# Mutating a minibinder against an RNA 2',3'-cyclic phosphodiesterase

The target is an RNA 2',3'-cyclic phosphodiesterase from Paenibacillus.

Target sequence: MNAADRSSVMRLFVALPLPREAAGAMLQWTQELKEHLSFRKWVHPQDYHITLQFLGDLDPEMTASVVSSLSSVAVIQKPFSLTLGKGGVFGLAASPRVMWTGVDGDLKELQVLQQRVTASMAALGLKPEERPYRPHITAARKFIDGRIPIPCLEQGPERVRFTADALVLYRTVMGASPMYEVQERAAFSG

Starting binder: MRKATYEEMKAYIRDAVELARESGASDNAFAELGLLNFADNFPDEEQIEKFKEVLKEIAGVEL

Folding the sequences together gives this model.
């Protein structure tokens, strides 16, 4: 791939977006936590999402194939209900690498959807995740300092219920905030 | 804008690999996290491409 072809490459992933009410609850929770601690990156409210699969750097032809395949998944998918869950961390409890909230609700449906997305991407030659799927919503990355208010963190945001009704293909724009641009939205119509 | 040293790039990669071991994440998931964390401080396109090269060299992961 030459330099001109690389300039048209996009870094992409497939996710469920958070509606405004759920994003607002996440924001309110993180603003309370900011009174006590700091992370290098607090996720912008427009960037909250539930990742289904990272795709990496794709050229325009592969991107078009991905869009077509996601449309095919979306047309057979019924909308389903999710709820914001409890907070947690990845990494050391005293210095977390990631702070997140879990997801509750129609988790069997979410797992099936994730498997359909993975299978569709594998048919295009995009290697699937080999580890068990663990849905979550990243709120912040790379702890800097402060006293972690464990009860508040573990309580998580208000338990907003929301409808998952579309797949979104996001482009990662390094250095931007918000960082993710919608390349395609495929509404569930099953 | 300050450029990251090779040793700094390796540090971001090692941190991501350590987290992957702790959480059971795949190569792609830890590589993406490492890239995002690096880009937060070094968003320049040249720096990002160099980071991807170092990641492939050290961890064998192509982003």
């Amino acid at each position: 791939m030459n330099a001109a072809d690389r300039s048209s490459v996009m870094r992409l992933f497939v996710a469920l977006p958070l509606p405004r009410e759920a994003a607002g609850a996440m924001l309110q929770w993180t603003q309370e936590l900011k009174e006590h601690l700091s992370f290098r990156k607090w996720v912008h409210p427009q960037d909250y999402h539930i990742t289904l699969q990272f795709l990496g750097d794709l050229d325009p032809e592969m991107t078009a194939s991905v869009v077509s395949s996601l449309s095919s998944v979306a047309v057979i998918q019924k909308p389903f209900s999710l709820t914001l869950g409890k907070g947690g961390v990845f990494g050391l409890a005293a210095s977390p690498r990631v702070m997140w909230t879990g997801v509750d609700g129609d988790l069997k449906e979410l797992q099936v959807l994730q498997q359909r997305v993975t299978a569709s991407m594998a048919a295009l030659g995009l290697k699937p995740e080999e580890r068990p799927y663990r849905p979550h919503i990243t709120a912040a990355r790379k702890f800097i300092d402060g006293r972690i208010p464990i009860p508040c963190l573990e309580q998580g945001p208000e338990r907003v219920r929301f409808t998952a009704d579309a797949l979104v293909l996001y482009r990662t724009v390094m250095g931007a905030s918000p960082m993710y641009e919608v390349q395609e939205r495929a509404a569930f119509s099953g | 804008m300050r450029k990251a040293t090779y040793e700094e790039m390796k540090a971001y990669i090692r941190d991501a690999v350590e987290l992957a071991r702790e959480s059971g994440a795949s190569d792609n998931a830890f590589a993406e996290l490492g890239l995002l964390n690096f880009a937060d401080n070094f968003p320049d396109e040249e720096q990002i491409e160099k980071f991807k090269e170092v990641l492939k060299e050290i961890a064998g992961v192509e982003l």

All structures and binding changes described here are computed predictions, not measurements.

## Round 1: S23M

Problem: Would S23M disrupt binding to the target?

Solution: Yes, predicted binding is severely disrupted. Ser23, in the binder's first helix, only grazes the target's Arg134, and with methionine the model finds no reliable placement for the binder. The longer side chain may lack room, though so faint an original contact explains little. The starting design remains the incumbent, the best design so far.

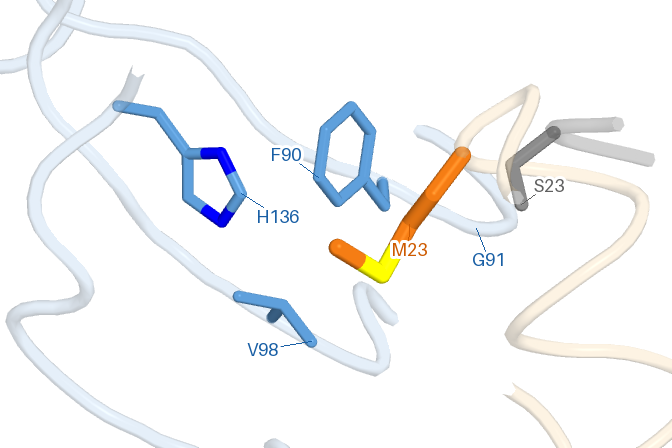
S23M laid onto the earlier design's pose, with the old side chain gray, the new one orange, and target Phe90, Gly91, Val98 and His136 blue. These views use one predicted model apiece and draw its polar contacts as dashes; some don't hold up in repeat predictions, and the text doesn't count them.

## Round 2: D15S and L35P

Problem: Describe how the D15S/L35P variant binds the target compared with the incumbent.

Solution: It is predicted to bind far more weakly, with no dependable pose. Binder Asp15 forms a salt bridge with target Arg97, while Leu35, in the second helix, rests against target Arg11 and Met174. Serine removes the charge and proline tends to break helices, so either could be responsible. Neither is kept.

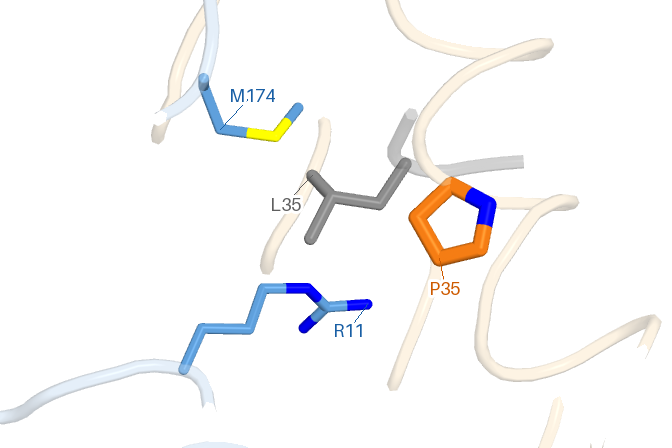
L35P with target Arg11 and Met174.

## Round 3: E7S and D15E

Problem: Would E7S with D15E likely compromise the binder's hold on the target?

Solution: Unlikely; the predicted hold stays about the same. Binder position 7 makes no lasting target contact as either residue. Glu15 preserves the packing and salt bridge with target Arg97 and also pairs with target Lys142. That extra pairing brings no net gain in this variant, and the incumbent stands.

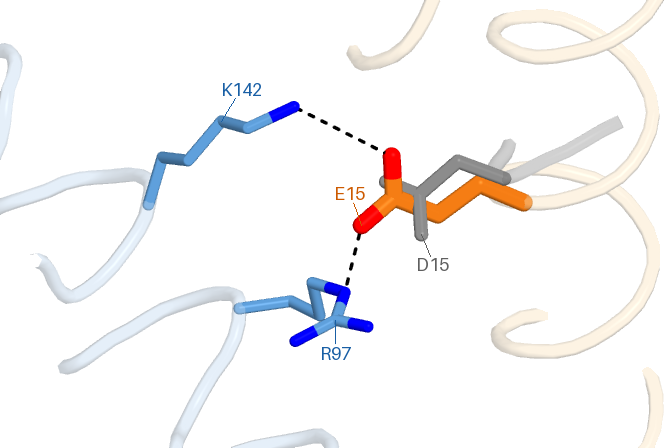
D15E with target Arg97 and Lys142.

## Round 4: A25W and K52Y

Problem: Describe the change in predicted affinity resulting from A25W and K52Y.

Solution: Predicted affinity falls sharply, and the binder's placement becomes uncertain. Its loop residue Ala25 merely brushes target Arg131, while Lys52, in the third helix, forms a salt bridge with target Asp57. Tryptophan adds considerable bulk and tyrosine removes the charge; this round cannot separate those effects. Both mutations are dropped.

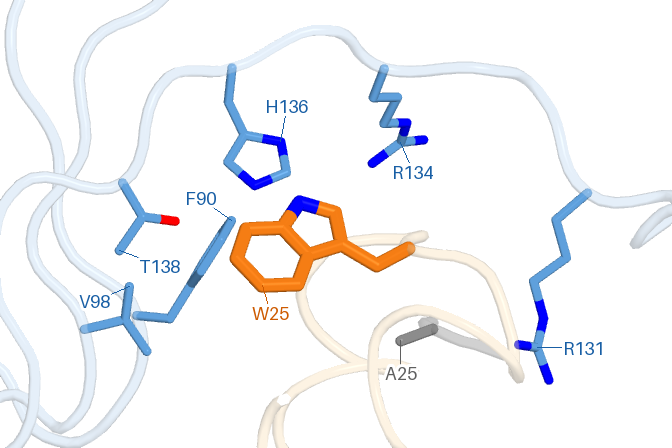
A25W with target Phe90, Val98, Arg131, Arg134, His136 and Thr138.

## Round 5: L19F and L36F

Problem: Imagine a binder that differs from the incumbent only by L19F and L36F. How would its affinity compare?

Solution: Its expected affinity is much lower, and no credible complex emerges. Binder Leu19 lies against target Phe90 and Arg97, and Leu36 against target Met174. Phenylalanine is also hydrophobic, but its wide, rigid ring may fit poorly at one or both sites. The leucines stay.

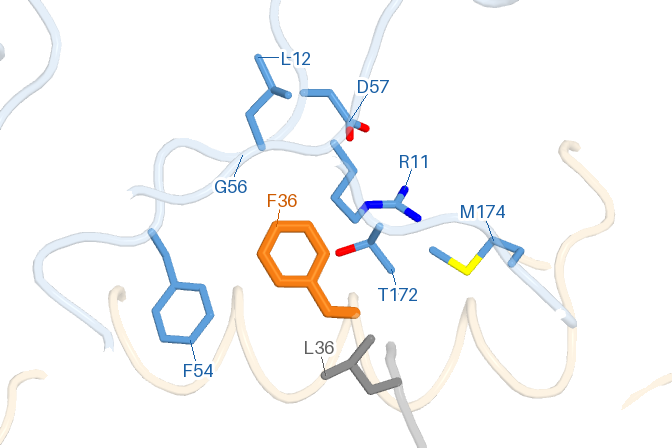
L36F with target Arg11, Leu12, Phe54, Gly56, Asp57, Thr172 and Met174.

## Round 6: E32M and N37Y

Problem: Would E32M with N37Y disrupt binding to the target?

Solution: Yes, modelled binding is badly disrupted, leaving no trustworthy pose. In the binder's second helix, Glu32 forms a salt bridge with target Arg11 and touches Phe54, while Asn37 hydrogen-bonds to target Arg141. Replacing these arginine partners with a neutral chain and a bulky ring plausibly suits this basic surface poorly. The incumbent is unchanged.

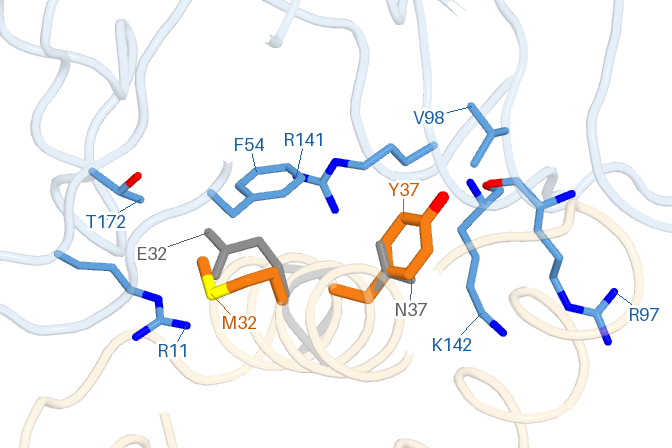
N37Y and E32M laid onto the earlier design's pose, with target Arg11, Phe54, Arg97, Val98, Arg141, Lys142 and Thr172.

## Round 7: S26L and L33Q

Problem: Describe how the S26L/L33Q variant binds the target compared with the incumbent.

Solution: It is predicted to bind much more weakly and cannot be placed with confidence. Binder Ser26 hydrogen-bonds to target Glu129, which a leucine side chain cannot do. Binder Leu33 nestles against target Val98 and Arg141, where glutamine would offer less nonpolar surface. Either change could matter, and both are discarded.

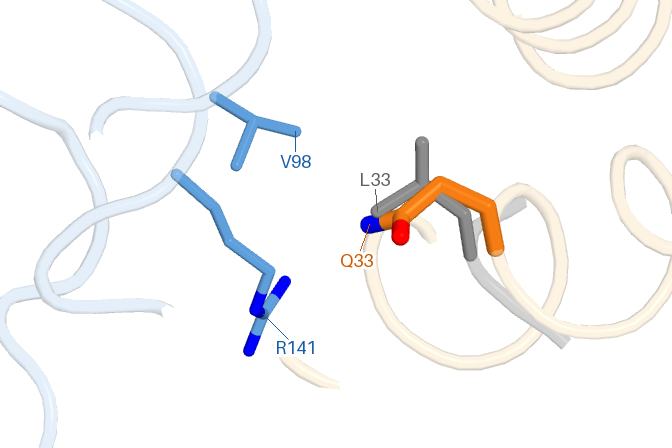
L33Q laid onto the earlier design's pose, with target Val98 and Arg141.

## Round 8: A25F and L33Y

Problem: Would A25F with L33Y likely compromise the binder's hold on the target?

Solution: Unlikely; the predicted hold tightens. Where binder Ala25 only skimmed target Arg131, Phe25 packs against target Phe90 and His136. Binder Tyr33 retains the contact with target Val98 and trades Arg141 for Arg97. Elsewhere, binder Glu22 gains a salt bridge to Arg97 and Ser23 meets Phe90. The rings probably cover this partly nonpolar patch more fully, though their separate contributions are unknown. This variant becomes the incumbent.

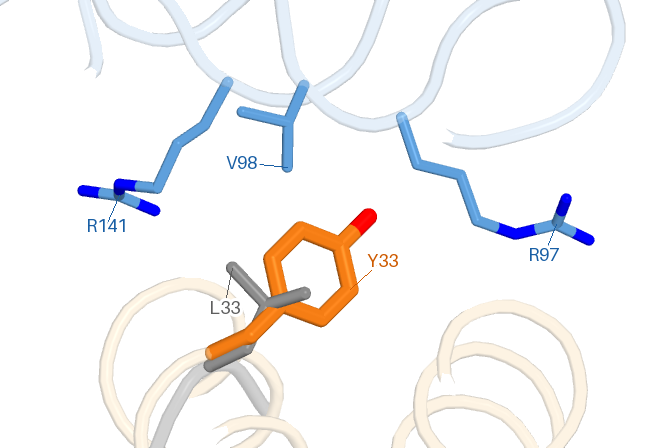
L33Y with target Arg97, Val98 and Arg141.

## Round 9: N37D

Problem: Describe the change in predicted affinity resulting from N37D.

Solution: Predicted affinity falls. Binder Asp37 replaces the hydrogen bond to target Arg141 with a salt bridge and touches target Lys142. Binder Asp27 also pairs with target Arg131, while Tyr33 leaves target Arg97 and hydrogen-bonds to His136 and Thr138. These mostly attractive contacts do not explain the decline. The incumbent keeps Asn37.

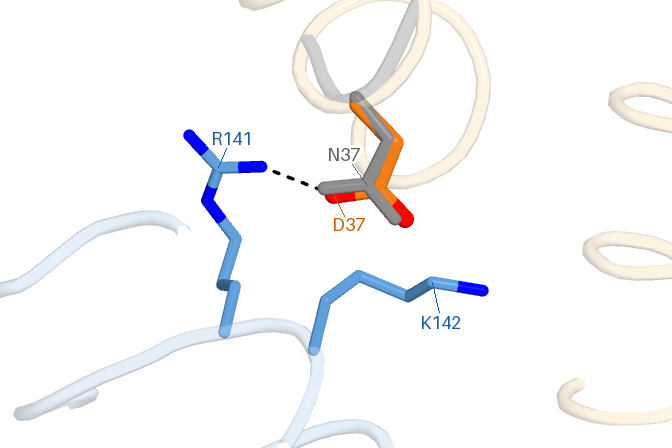
N37D with target Arg141 and Lys142.

## Round 10: E22L and K52G

Problem: Imagine a binder that differs from the incumbent only by E22L and K52G. How would its affinity compare?

Solution: Its modelled affinity is far lower. Binder Glu22 lies against target Gly91 and pairs with Arg97, which Leu22 scarcely reaches. Gly52 gives up the salt bridge to target Asp57 and may loosen its own helix. A new contact between binder Asp40 and target Lys41 evidently does not compensate. Neither mutation is retained.

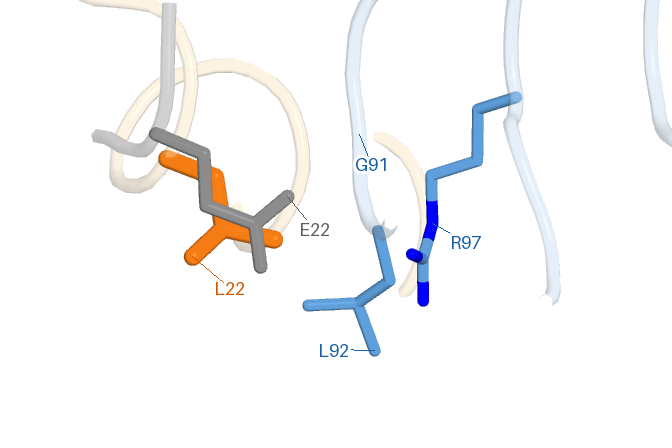
E22L with target Gly91, Leu92 and Arg97.

## Round 11: D27L and N37D

Problem: Would D27L with N37D disrupt binding to the target?

Solution: No, the pair enhances predicted binding. Binder Asp27 has no stable target contact, whereas Leu27 makes a backbone hydrogen bond to target Glu129. Asp37 goes from asparagine's hydrogen bond with target Arg141 to salt bridges with both Arg97 and Arg141.

The surroundings shift too. Binder Asn28 meets target Glu129, Phe30 meets Phe90, and Tyr33 hydrogen-bonds to His136. Meanwhile binder Leu19 leaves Phe90, and target Arg97 loses its packing with Asp15 and its bridge with Glu22. Since N37D alone is unfavorable, the gain seems to require D27L, perhaps because removing an acid near Glu129 lets the binder reseat. Both mutations enter the incumbent.

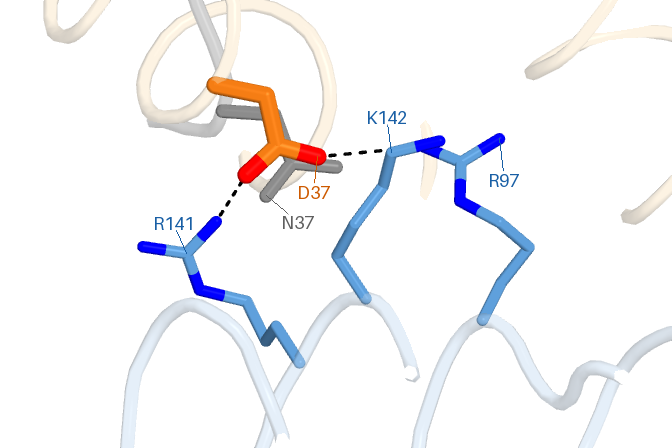
N37D with target Arg97, Arg141 and Lys142.

## Round 12: D37N and E49R

Problem: Describe how the D37N/E49R variant binds the target compared with the incumbent.

Solution: It is expected to bind far more weakly. Binder Asn37 offers a hydrogen bond to target Arg141 in place of the bridges to Arg97 and Arg141. Binder Glu49 touches target Arg6 and sits near the like-charged Asp57, but Arg49 makes no lasting contact. Binder Asp15 regains packing with Arg97, and Ser26 with target Glu129. Shedding negative charge against a basic surface may be the cost, though neither mutation is isolated. The incumbent stands.

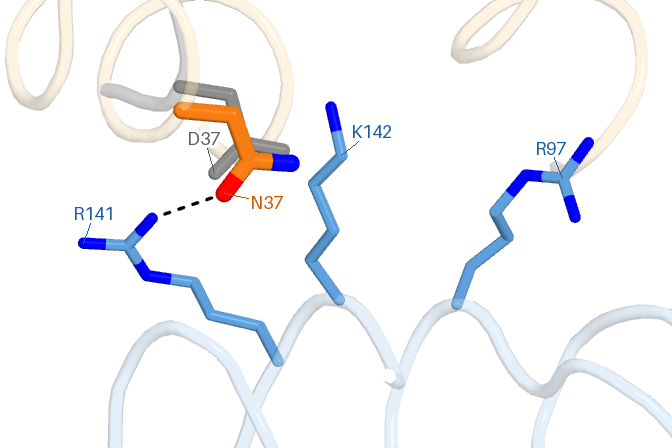
D37N with target Arg97, Arg141 and Lys142.

## Round 13: K52Y

Problem: Would K52Y likely compromise the binder's hold on the target?

Solution: Yes, the predicted hold weakens greatly. Binder Lys52 bridges to target Asp57 despite the nearby positive Arg11, while Tyr52 hardly touches Asp57. Farther away, binder Ala20 and Phe25 lose backbone hydrogen bonds to target Arg131, and Phe30 leaves Phe90, although Ser26 gains packing with Glu129. The lysine's bridge may help orient the whole binder. This also suggests that tryptophan need not be to blame in round 4. Lys52 stays.

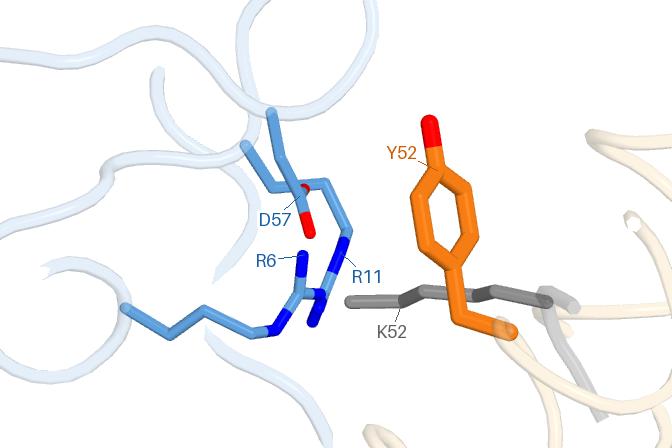
K52Y with target Arg6, Arg11 and Asp57.

## Round 14: N28T and F30M

Problem: Describe the change in predicted affinity resulting from N28T and F30M.

Solution: Predicted affinity drops. Binder Thr28 keeps the backbone hydrogen bond to target Glu129 but shifts its packing from that residue to Phe54. Binder Met30 touches target Phe90, as Phe30 does, and Leu35 loses contact with target Arg11. A flexible chain may suit Phe90 less well than a ring, but the contacts give no clear cause. The pair is set aside.

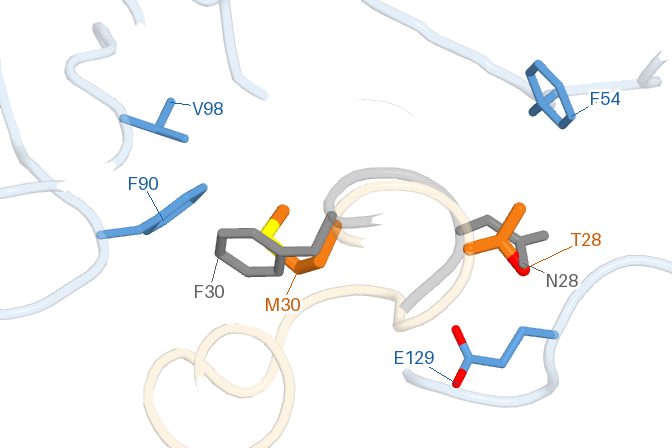
N28T and F30M with target Phe54, Phe90, Val98 and Glu129.

## Round 15: D15E

Problem: Imagine a binder that differs from the incumbent only by D15E. How would its affinity compare?

Solution: Its predicted affinity is higher. Binder Asp15 now makes just a salt bridge with target Arg97; Glu15, a methylene longer, keeps the bridge and restores packing against the arginine. This may explain the contrast with round 3, where aspartate already supplies that packing, although E7S complicates the comparison. D15E joins the incumbent.

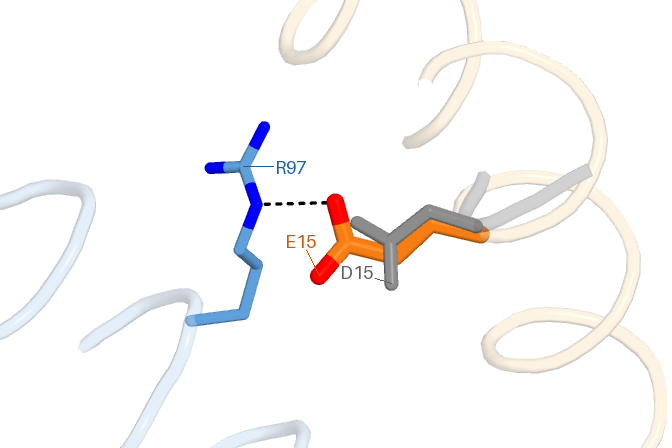
D15E with target Arg97.

## Round 16: F30W and K52F

Problem: Would F30W with K52F disrupt binding to the target?

Solution: Yes, predicted binding suffers heavily, with no reliable docking position. Tryptophan enlarges the binder ring that meets target Phe90, and Phe52 cannot form the salt bridge to target Asp57. Every replacement of Lys52 accompanies a large loss, so F30W cannot be judged separately. Neither is adopted.

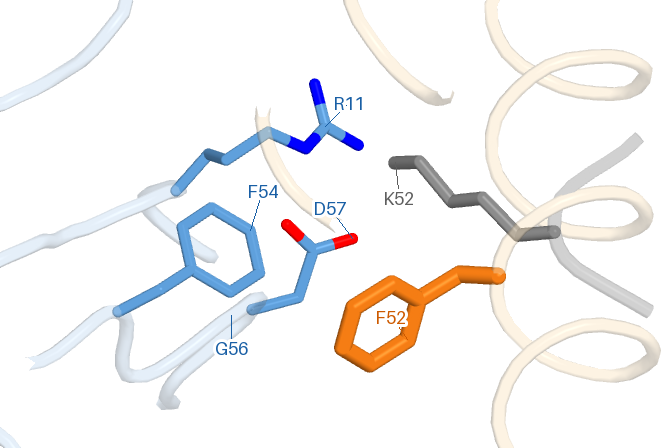
K52F with target Arg11, Phe54, Gly56 and Asp57.

## The final design

The best design is the round 15 variant, carrying D15E, A25F, D27L, L33Y and N37D. Its interface is modelled with confidence, and its predicted binding is far stronger than the starting design's.

Final sequence: MRKATYEEMKAYIREAVELARESGFSLNAFAEYGLLDFADNFPDEEQIEKFKEVLKEIAGVEL

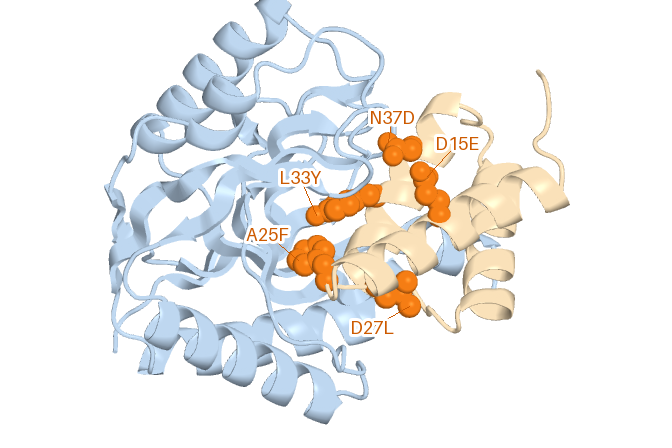
The whole final complex, with the target pale blue, the binder pale orange and the side chains that differ from the start as orange spheres.

## What this target wants from a binder

The predictions favor acidic partners for the target's arginines: binder Glu15 for Arg97, Glu32 for Arg11, Asp40 for Arg141, and Asp37 for both Arg97 and Arg141. Context matters, since Asp37 appears in an improved design only alongside Leu27. Target Asp57 calls for the opposite charge, and binder Lys52 is the residue best supported as worth preserving.

They also favor aromatic side chains at the target patch formed by Phe90, Val98 and His136. Binder Phe25 and Phe30 meet Phe90, while Tyr33 covers Val98 and hydrogen-bonds to His136 and Thr138. Binder Leu35 and Leu36 supply nonpolar packing against target Met174, and Ser26 and the backbone of residues 27 and 28 hydrogen-bond to target Glu129.

The predictions argue against removing the charge at binder position 52 or placing methionine at 23. Proline at 35, phenylalanine at 19 or 36, and loss of the polar groups at 26 or 32 also warrant caution, although each is seen only with another mutation.